User: The binder covers a surface of strands and flanking loops on a 2'-5' RNA ligase from Beutenbergiaceae.

Target: MTEQTLSFRSPFADGTSVGVAIEVPSPYREWLRDLRERFATDADTEIIPPHITLVPPVTLPTYDLTDVEKQLRAAARSVAPFTVELAGSGSFRPTTQVVYAALARGAASCDRLQEASRRGPLELDLRFDYHPHVTVAHDVPPEDLDAAETELEHFRAQFEATSFVLYELGPDGVWHTIRTFDLVGRDHLG

Starting minibinder: MEFTEEEKKEIYEELAELAKEMYPFLSEEVIRRKLDLNFDNMIEQIENGVDMEDLVEYLVWYSF

In silico complex, binder last:
């Protein structure tokens, strides 16, 4: 069947791992980073700065990154720059132990962008509805998740999303941005 | 109740193996931390007929 060829090894056995995201800019990036560090565990090796995920990390066993970059350029042509507003907290509990900064504006544009990005080499069948968010605390005890929700209750941020990034897991175990894509979509919204 | 402790141990290891298969960039330590914090809920959902692959996808994707 498939057990001998697909699952078995480290991320570098048969390919590379990549992800796609909108980065949160300064000064909100630093605020959210500092908050995340307060709820990080000693085993937490998350190295990606605060962001809105468009395509979560996936392993590409034999794909040329050139094809990925071509698809992401097409996605960048399909969405114009748009406003993101973060306001307050949300949680995916009880489904998963995650607390996040919630989007009050920009979710529809994020949805169009993730859908466009997930074509061709990054095509995935989602088993769930896409919910754009900025993760702040994950995989910690419930009392820490509750504390994170409280810290986020009055958090507000607003910025223009003008680009998104492709990042790759390096051999050092650290995620690195390898390309930035400017949003250059036009009058499409009726 | 529906599962014995032995059966729960088997299910846990199946979930861990499945998570490693689906997300090979995650370390064993990260996978097991996620499972340890979510296992009671995942067991309840499996008892209710929810597919293990769906549960593993929820376990990983929303944290990103």
């Amino acid at each position: 069947m498939t057990e001998q060829t697909l699952s078995f090894r480290s991320p570098f056995a048969d390919g590379t791992s990549v992800g796609v995201a909108i980065e949160v800019p300064s000064p909100y990036r630093e605020w959210l980073r500092d908050l995340r560090e307060r709820f990080a565990t000693d085993a937490d090796t998350e190295i990606i700065p605060p962001h809105i995920t468009l395509v979560p990390p996936v392993t590409l066993p034999t794909y040329d990154l050139t094809d990925v970059e071509k698809q992401l350029r097409a996605a960048a042509r399909s969405v114009a720059p748009f406003t993101v507003e973060l306001a307050g907290s949300g949680s995916f509990r009880p489904t998963t132990q995650v607390v996040y900064a919630a989007l009050a504006r920009g979710a529809a544009s994020c949805d169009r962008l993730q859908e466009a990005s997930r074509r061709g080499p990054l095509e995935l069948d989602l088993r769930f509805d896409y919910h754009p968010h900025v993760t702040v605390a994950h995989d910690v005890p419930p009392e820490d998740l509750d504390a994170a929700e409280t810290e986020l209750e009055h958090f507000r941020a607003q910025f223009e999303a003008t680009s998104f990034v492709l990042y790759e897991l390096g051999p050092d175990g650290v995620w690195h941005t390898i390309r930035t894509f400017d949003l250059v979509g036009r009058d499409h919204l009726g | 109740m529906e599962f014995t402790e032995e059966e729960k141990k088997e299910i846990y290891e199946e979930l861990a193996e499945l998570a490693k298969e689906m997300y090979p960039f995650l370390s064993e330590e990260v996978i097991r931390r996620k499972l340890d914090l979510n296992f009671d809920n995942m067991i309840e959902q499996i008892e209710n007929g929810v597919d293990m692959e769906d549960l593993v996808e929820y376990l990983v994707w929303y944290s990103f």

What lies on that surface?

Model: Hydrophobic target residues such as Pro57 and Phe128, alongside charged Arg127 and Asp139. All structures and outcomes here are computed, not measured. Replacements are in the binder, the partners they touch are in the target, and each variant is compared with the working design, the best so far.

User: In helix 3, Asp54 forms a salt bridge with Arg127, while Ser63 touches His138 and bonds through its backbone to Thr135. Keep or toss p.Asp54Arg with p.Ser63Met?

Model: Toss; predicted binding worsens. The salt bridge and Thr135 bond disappear. Arg54 reaches Arg127's backbone, but pairing positive charges may be costly.

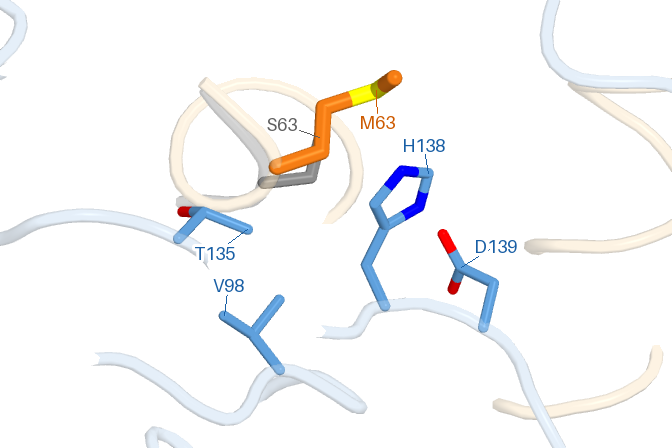
Binder p.Ser63Met near target Thr135 and His138, with the old side chain gray, the new orange and target residues blue. In every panel, a dashed line is a polar contact in that particular model; a bond that most other predictions lack is treated as absent in the text.

User: Loop residue Asp51 grazes Arg127. Does p.Asp51Asn tighten or loosen the modelled complex?

Model: Neither; it is about unchanged. Asn51 has no lasting contact, so this peripheral charge seems dispensable.

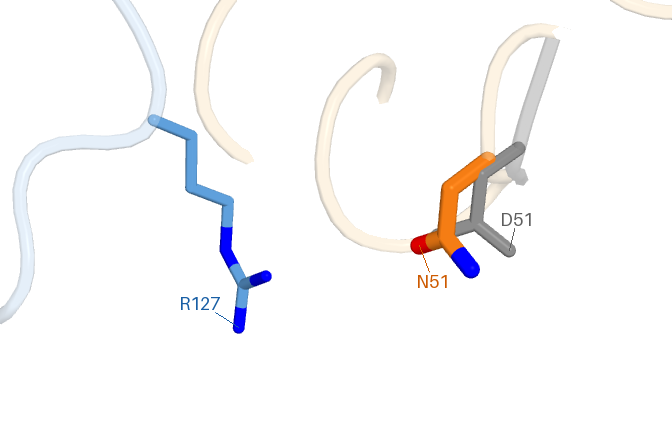
Binder p.Asp51Asn near target Arg127.

User: In helix 3, Glu57 pairs with Arg127, and Trp61 rests against Pro56, Leu124, Leu126 and Phe128. Could p.Glu57Gln with p.Trp61Tyr cost some grip?

Model: No, the predicted grip tightens, and this becomes the working design. Gln57 loses the salt bridge but hydrogen-bonds to the backbones of both Asp125 and Arg127, while Tyr61 bonds to Pro57's backbone. Both new side chains can donate to carbonyls, and either may explain the gain.

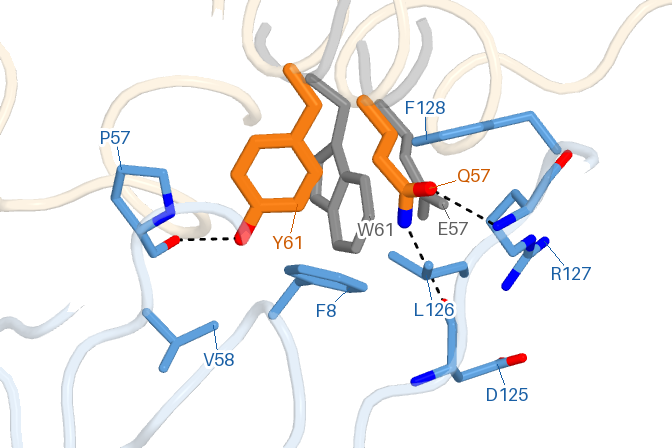
Binder p.Glu57Gln and p.Trp61Tyr with target Pro57, Asp125, Arg127 and Phe128.

User: Arg33, in helix 2, brushes Asp42 and Ala43; Tyr61 has that Pro57 bond. Can p.Arg33Phe with p.Tyr61Trp be regarded as beneficial?

Model: No, it is predicted to be very detrimental. Phe33 meets Thr41 and Asp139, and Trp61 reaches Tyr130 but loses the bond. That loss, or a greasy ring beside an acid, may be responsible.

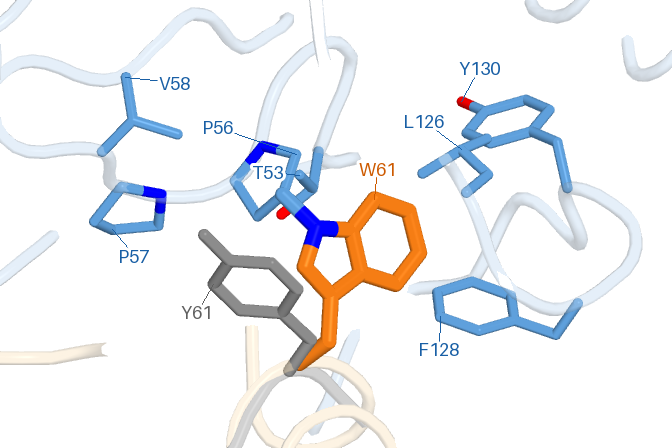
Binder p.Tyr61Trp among target Pro57, Phe128 and Tyr130.

User: Loop residue Pro24 sits on Thr59. Tyr58, in helix 3, contacts Thr95, Phe128 and Arg127's backbone. Keep or toss p.Pro24Trp with p.Tyr58Ser?

Model: Toss; computed binding worsens sharply. Both new residues only skim the target. Serine probably cannot fill the ring's space, and losing proline may relax the loop.

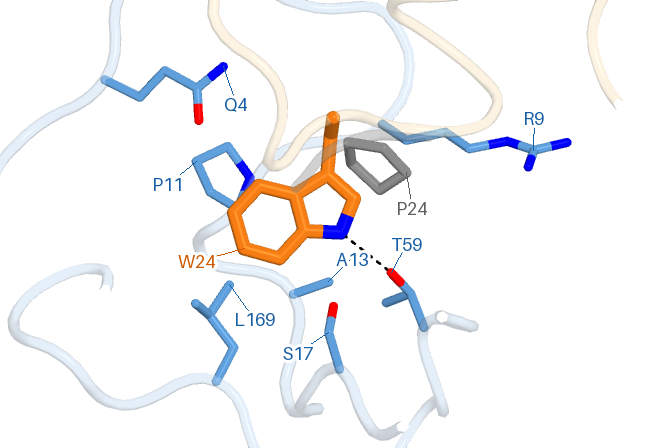
Binder p.Pro24Trp near target Ser17, Thr59 and Leu169.

User: Tyr61 bonds to Pro57, and neighboring Tyr62 lies against Phe92, Thr95, Thr96 and Phe128. Does p.Tyr61Phe with p.Tyr62Leu tighten or loosen things?

Model: Neither; the modelled complex holds about as well. Phe61 loses the bond but touches Thr53, and Leu62 keeps most of the packing. Hydrophobic bulk apparently suffices without either hydroxyl.

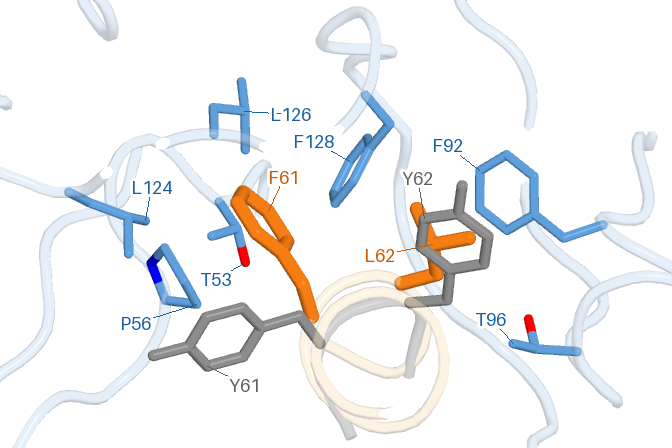
Binder p.Tyr61Phe and p.Tyr62Leu with target Thr53, Phe92 and Phe128.

User: Loop residue Ser27 has no regular partner. Could p.Ser27Thr cost any grip?

Model: No, the predicted grip stays much as before. Thr27 also stays clear of the target.

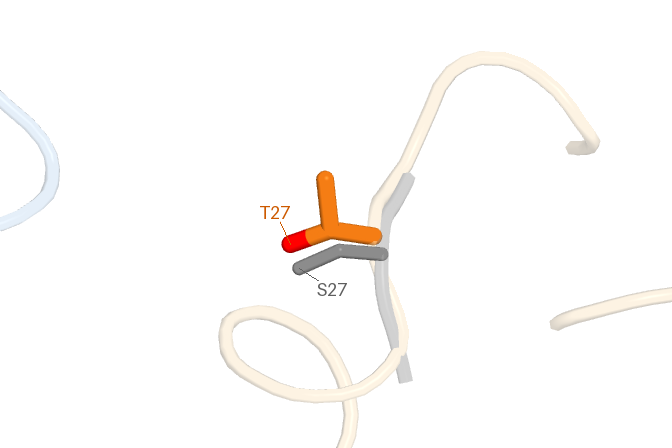
Binder p.Ser27Thr, with no target residue close enough to draw.

User: Loop residue Phe25 nestles against Ser17, Pro57 and Trp175, and Asp54 pairs with Arg127. Is p.Phe25Ser with p.Asp54Glu beneficial?

Model: No, it is strongly detrimental in the prediction. Ser25 leaves that patch, and Glu54 touches Arg127 without a salt bridge. Uncovering hydrophobic surface plausibly hurts, though the replacements are not separated.

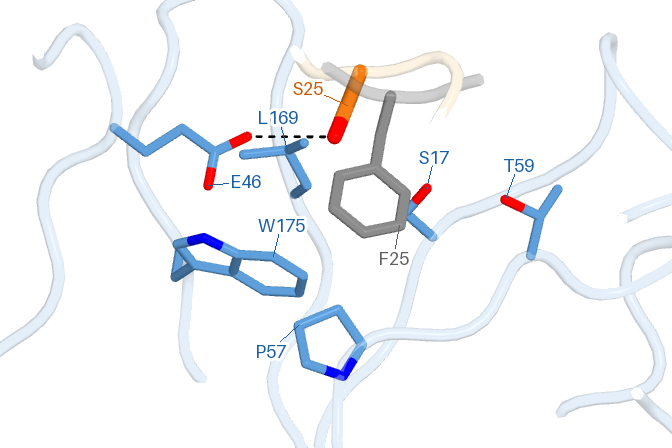
Binder p.Phe25Ser near target Ser17, Pro57 and Trp175.

User: Tyr23, in the same loop, grazes Phe8. Keep or toss p.Tyr23Phe?

Model: Keep; predicted binding improves, making this the working design. Phe23 has no persistent target contact, so the contacts do not explain why.

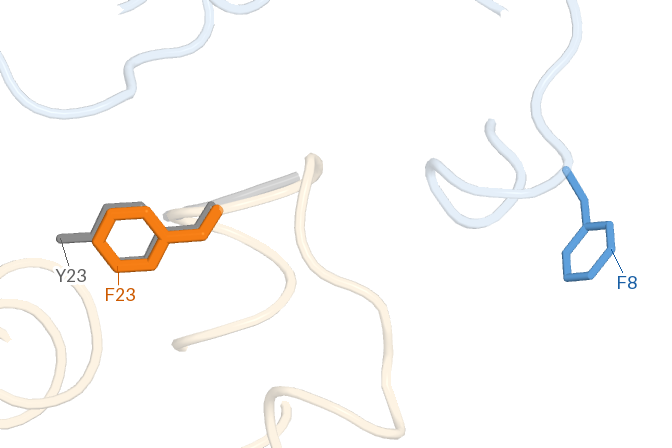
Binder p.Tyr23Phe near target Phe8.

User: Arg33 now skims Thr41, Asp42 and Asp139, and Tyr61 still bonds to Pro57. Does p.Arg33Tyr with p.Tyr61Phe tighten or loosen the complex?

Model: It loosens the modelled complex. Tyr33 bonds to Asp139's backbone, but binder Lys34 and Leu37 lose packing nearby, and Phe61 lacks the Pro57 bond. Since Phe61 is tolerated alongside Leu62, suspicion leans toward Tyr33.

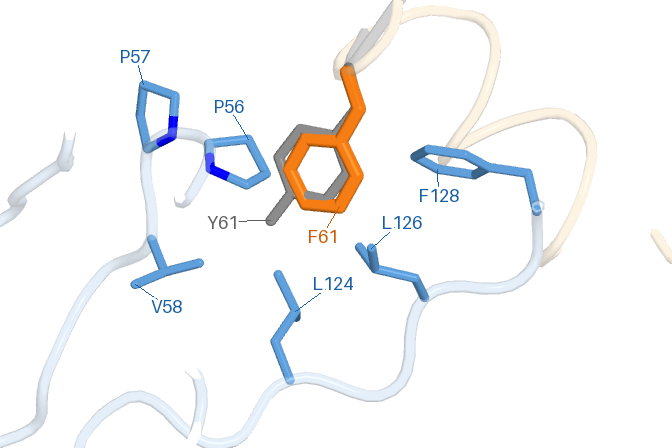
Binder p.Tyr61Phe among target Pro56, Pro57, Leu126 and Phe128.

User: Leu37, in helix 2, touches Asp139 and Val140; Leu59, in helix 3, brushes Thr96. Could p.Leu37Met with p.Leu59Val cost some grip?

Model: No, the expected grip is about the same, so neither is adopted here. Met37 extends to Pro141 and Val59 settles against Thr96, apparently swapping one adequate hydrophobic fit for another.

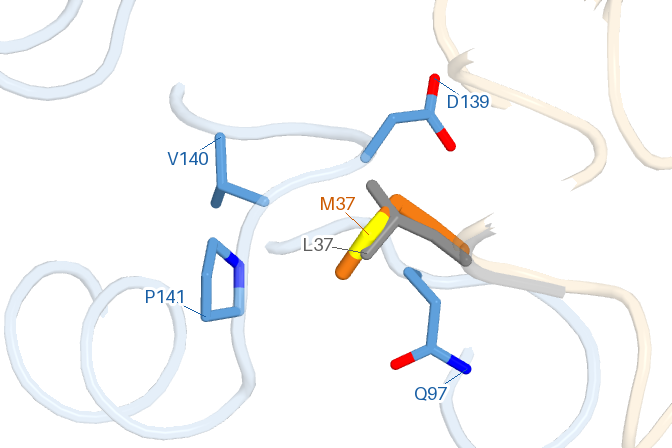
Binder p.Leu37Met beside target Asp139, Val140 and Pro141.

User: Loop residue Leu26 has no stable partner, Asn38 in helix 2 bonds to Gln97's backbone, and Tyr62 covers Phe92 and Phe128. Is combining p.Leu26Val, p.Asn38Tyr and p.Tyr62Met beneficial?

Model: No, it is predicted to be highly detrimental. Val26 stays clear and Tyr38 adds a bond to Asp139, but Met62 loses Thr95 and a backbone bond to His133. Binder Lys34 and Leu37 also lose packing, so bulky Tyr38 may disturb its helix.

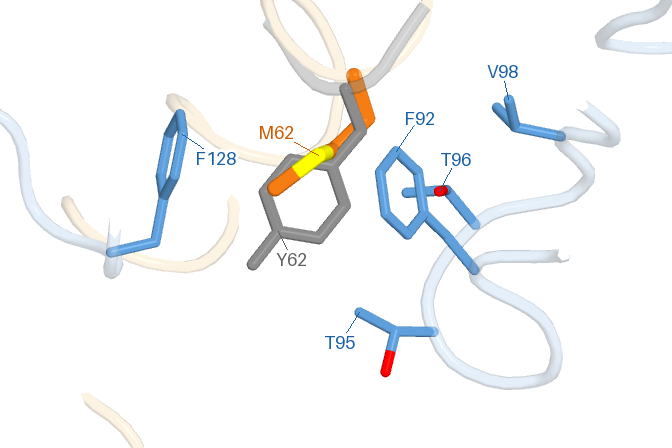
Binder p.Tyr62Met with target Phe92, Thr95, Thr96 and Phe128.

User: Leu26 is off the interface, while Tyr58 and Tyr61 both press on Phe128. Keep or toss p.Leu26Tyr, p.Tyr58Ala and p.Tyr61Ala together?

Model: Toss; predicted binding falls steeply. Tyr26 bonds to Glu46, but Ala58 hardly reaches the target, and Ala61 loses Leu126 and the Pro57 bond. Methyl groups probably leave gaps where the rings were.

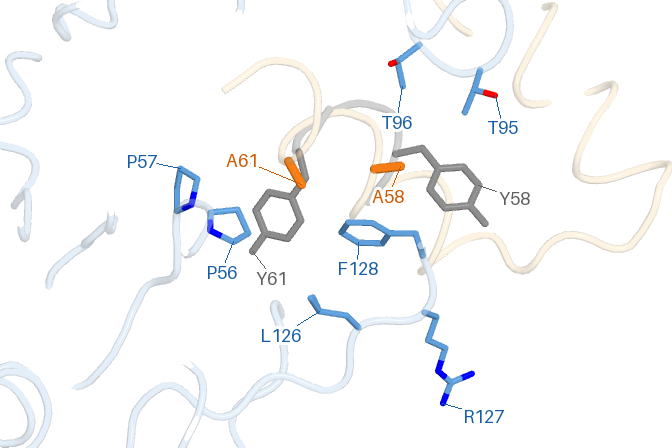
Binder p.Tyr58Ala and p.Tyr61Ala near target Pro57, Leu126 and Phe128.

User: Phe25 rests on Trp175. Terminal Phe64 contacts Ile48 and Pro57, its backbone bonding to Thr53, His133 and Thr135. Does p.Phe25Tyr with p.Phe64Glu tighten or loosen the fit?

Model: It loosens the computed fit. Tyr25 keeps the same partners, whereas Glu64 loses that packing and those bonds, suggesting an acid suits this hydrophobic spot poorly.

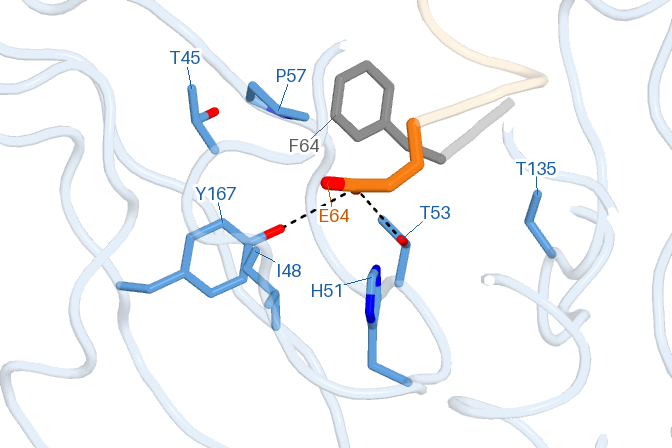
Binder p.Phe64Glu near target Ile48, Thr53, Pro57 and Thr135.

User: Leu37 touches Asp139 and Val140, Asn41 in helix 2 bonds to Pro94's backbone, and Phe64 lies against Ile48 and Pro57. Could p.Leu37Met, p.Asn41Ser and p.Phe64Tyr cost some grip?

Model: No, the predicted grip tightens, and all three enter the working design. Met37 adds Pro141, Ser41 keeps the Pro94 bond, and binder Asn38 gains a bond to Asp139. Tyr64 retains the ring packing and Thr53 bond but loses His133 and Thr135. Met37 brings no gain alongside Val59, so the others may matter, but none is isolated.

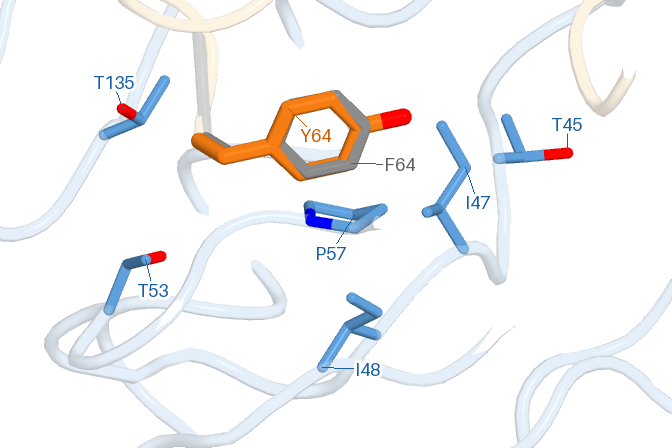
Binder p.Phe64Tyr beside target Ile48, Thr53 and Pro57.

User: In helix 2, Glu29 grazes Ala43, Arg33 touches Thr41, and Lys34 forms a salt bridge with Asp139. Are p.Glu29Pro, p.Arg33Lys and p.Lys34Ile beneficial together?

Model: No, the predicted harm is large. Pro29 and Lys33 make no lasting contact, Ile34 cannot pair with Asp139, and binder Tyr61 loses its Pro57 bond. The missing charge pair is one plausible cause.

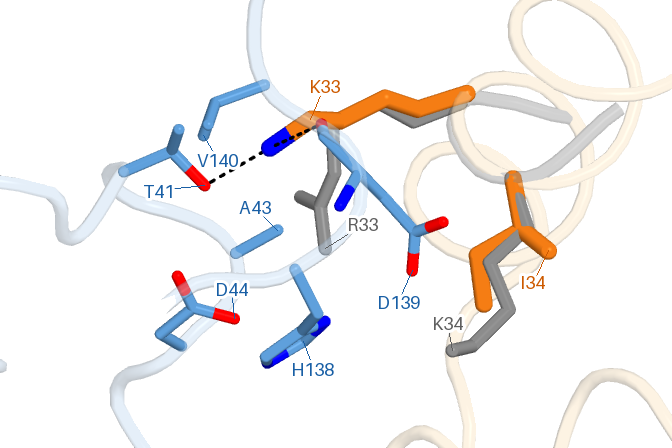
Binder p.Arg33Lys and p.Lys34Ile near target Thr41 and Asp139.

User: Val30, also in helix 2, brushes Ala43. Keep or toss p.Val30Pro?

Model: Toss; modelled binding worsens. Pro30 loses only that faint contact, so proline may instead be distorting the helix.

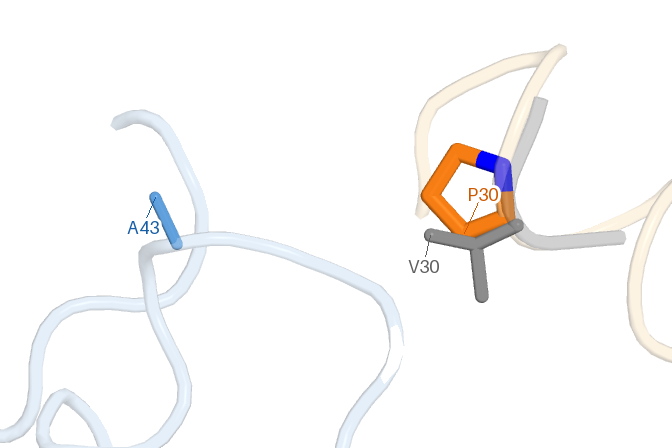
Binder p.Val30Pro near target Ala43.

User: Along that helix, Arg33 touches Thr41, Ser41 bonds to Pro94, and Gln45 skims Thr95. Do p.Arg33Pro, p.Ser41Asn and p.Gln45His tighten or loosen the complex?

Model: They loosen the modelled complex greatly. Asn41 keeps the bond and His45 still skims Thr95, but Pro33 leaves Thr41. Proline lacks the backbone hydrogen a helix needs, making it the likeliest cause.

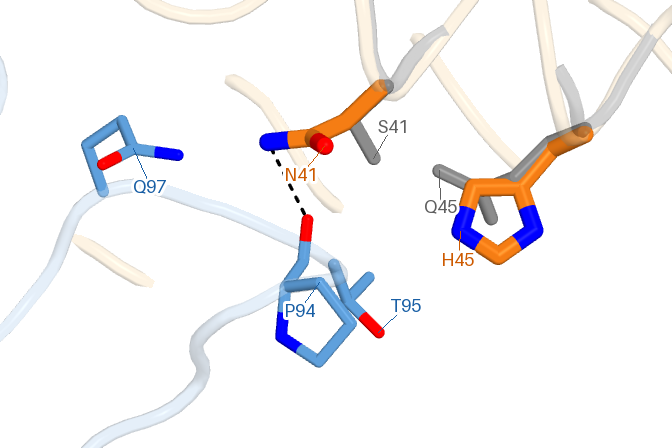
Binder p.Ser41Asn and p.Gln45His near target Pro94 and Thr95.

User: Which design comes out best?

Model: The one carrying p.Tyr23Phe, p.Leu37Met, p.Asn41Ser, p.Glu57Gln, p.Trp61Tyr and p.Phe64Tyr. It is predicted to bind far better than the start, with a confidently modelled interface.

Final minibinder: MEFTEEEKKEIYEELAELAKEMFPFLSEEVIRRKLDMNFDSMIEQIENGVDMEDLVQYLVYYSY

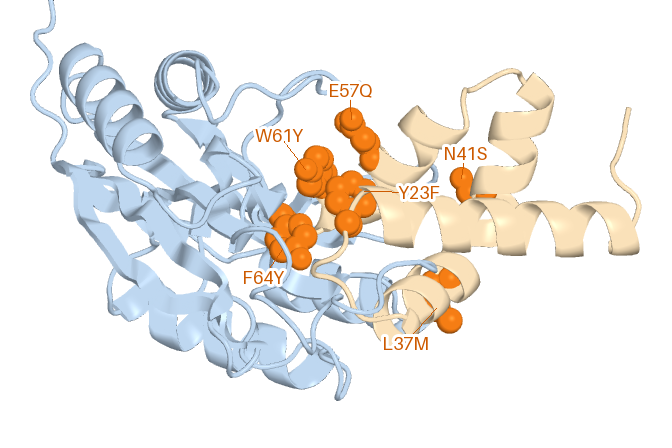
The final complex, with the target pale blue, the binder pale orange and side chains differing from the start as orange spheres.

User: What does this target want from a binder?

Model: The predictions favor large hydrophobic side chains at binder positions 58, 61 and 62 around target Phe128, and aromatic rings at 25 and 64 beside target Pro57. Tyrosine serves at 61 and 62, though phenylalanine and leucine, respectively, are tolerated together. Binder position 23 prefers phenylalanine to tyrosine, for unclear reasons.

Around this core, they favor binder Asp54 and Lys34 pairing with target Arg127 and Asp139, binder Gln57, Asn38 and Ser41 bonding to the target's backbone, and a hydrophobic residue at 37.

They disfavor shrinking the rings to serine or alanine, an acid at 64, breaking those salt bridges, replacing binder Arg33, and prolines in helix 2. Most of these lessons come from combined replacements, so individual contributions remain inferences.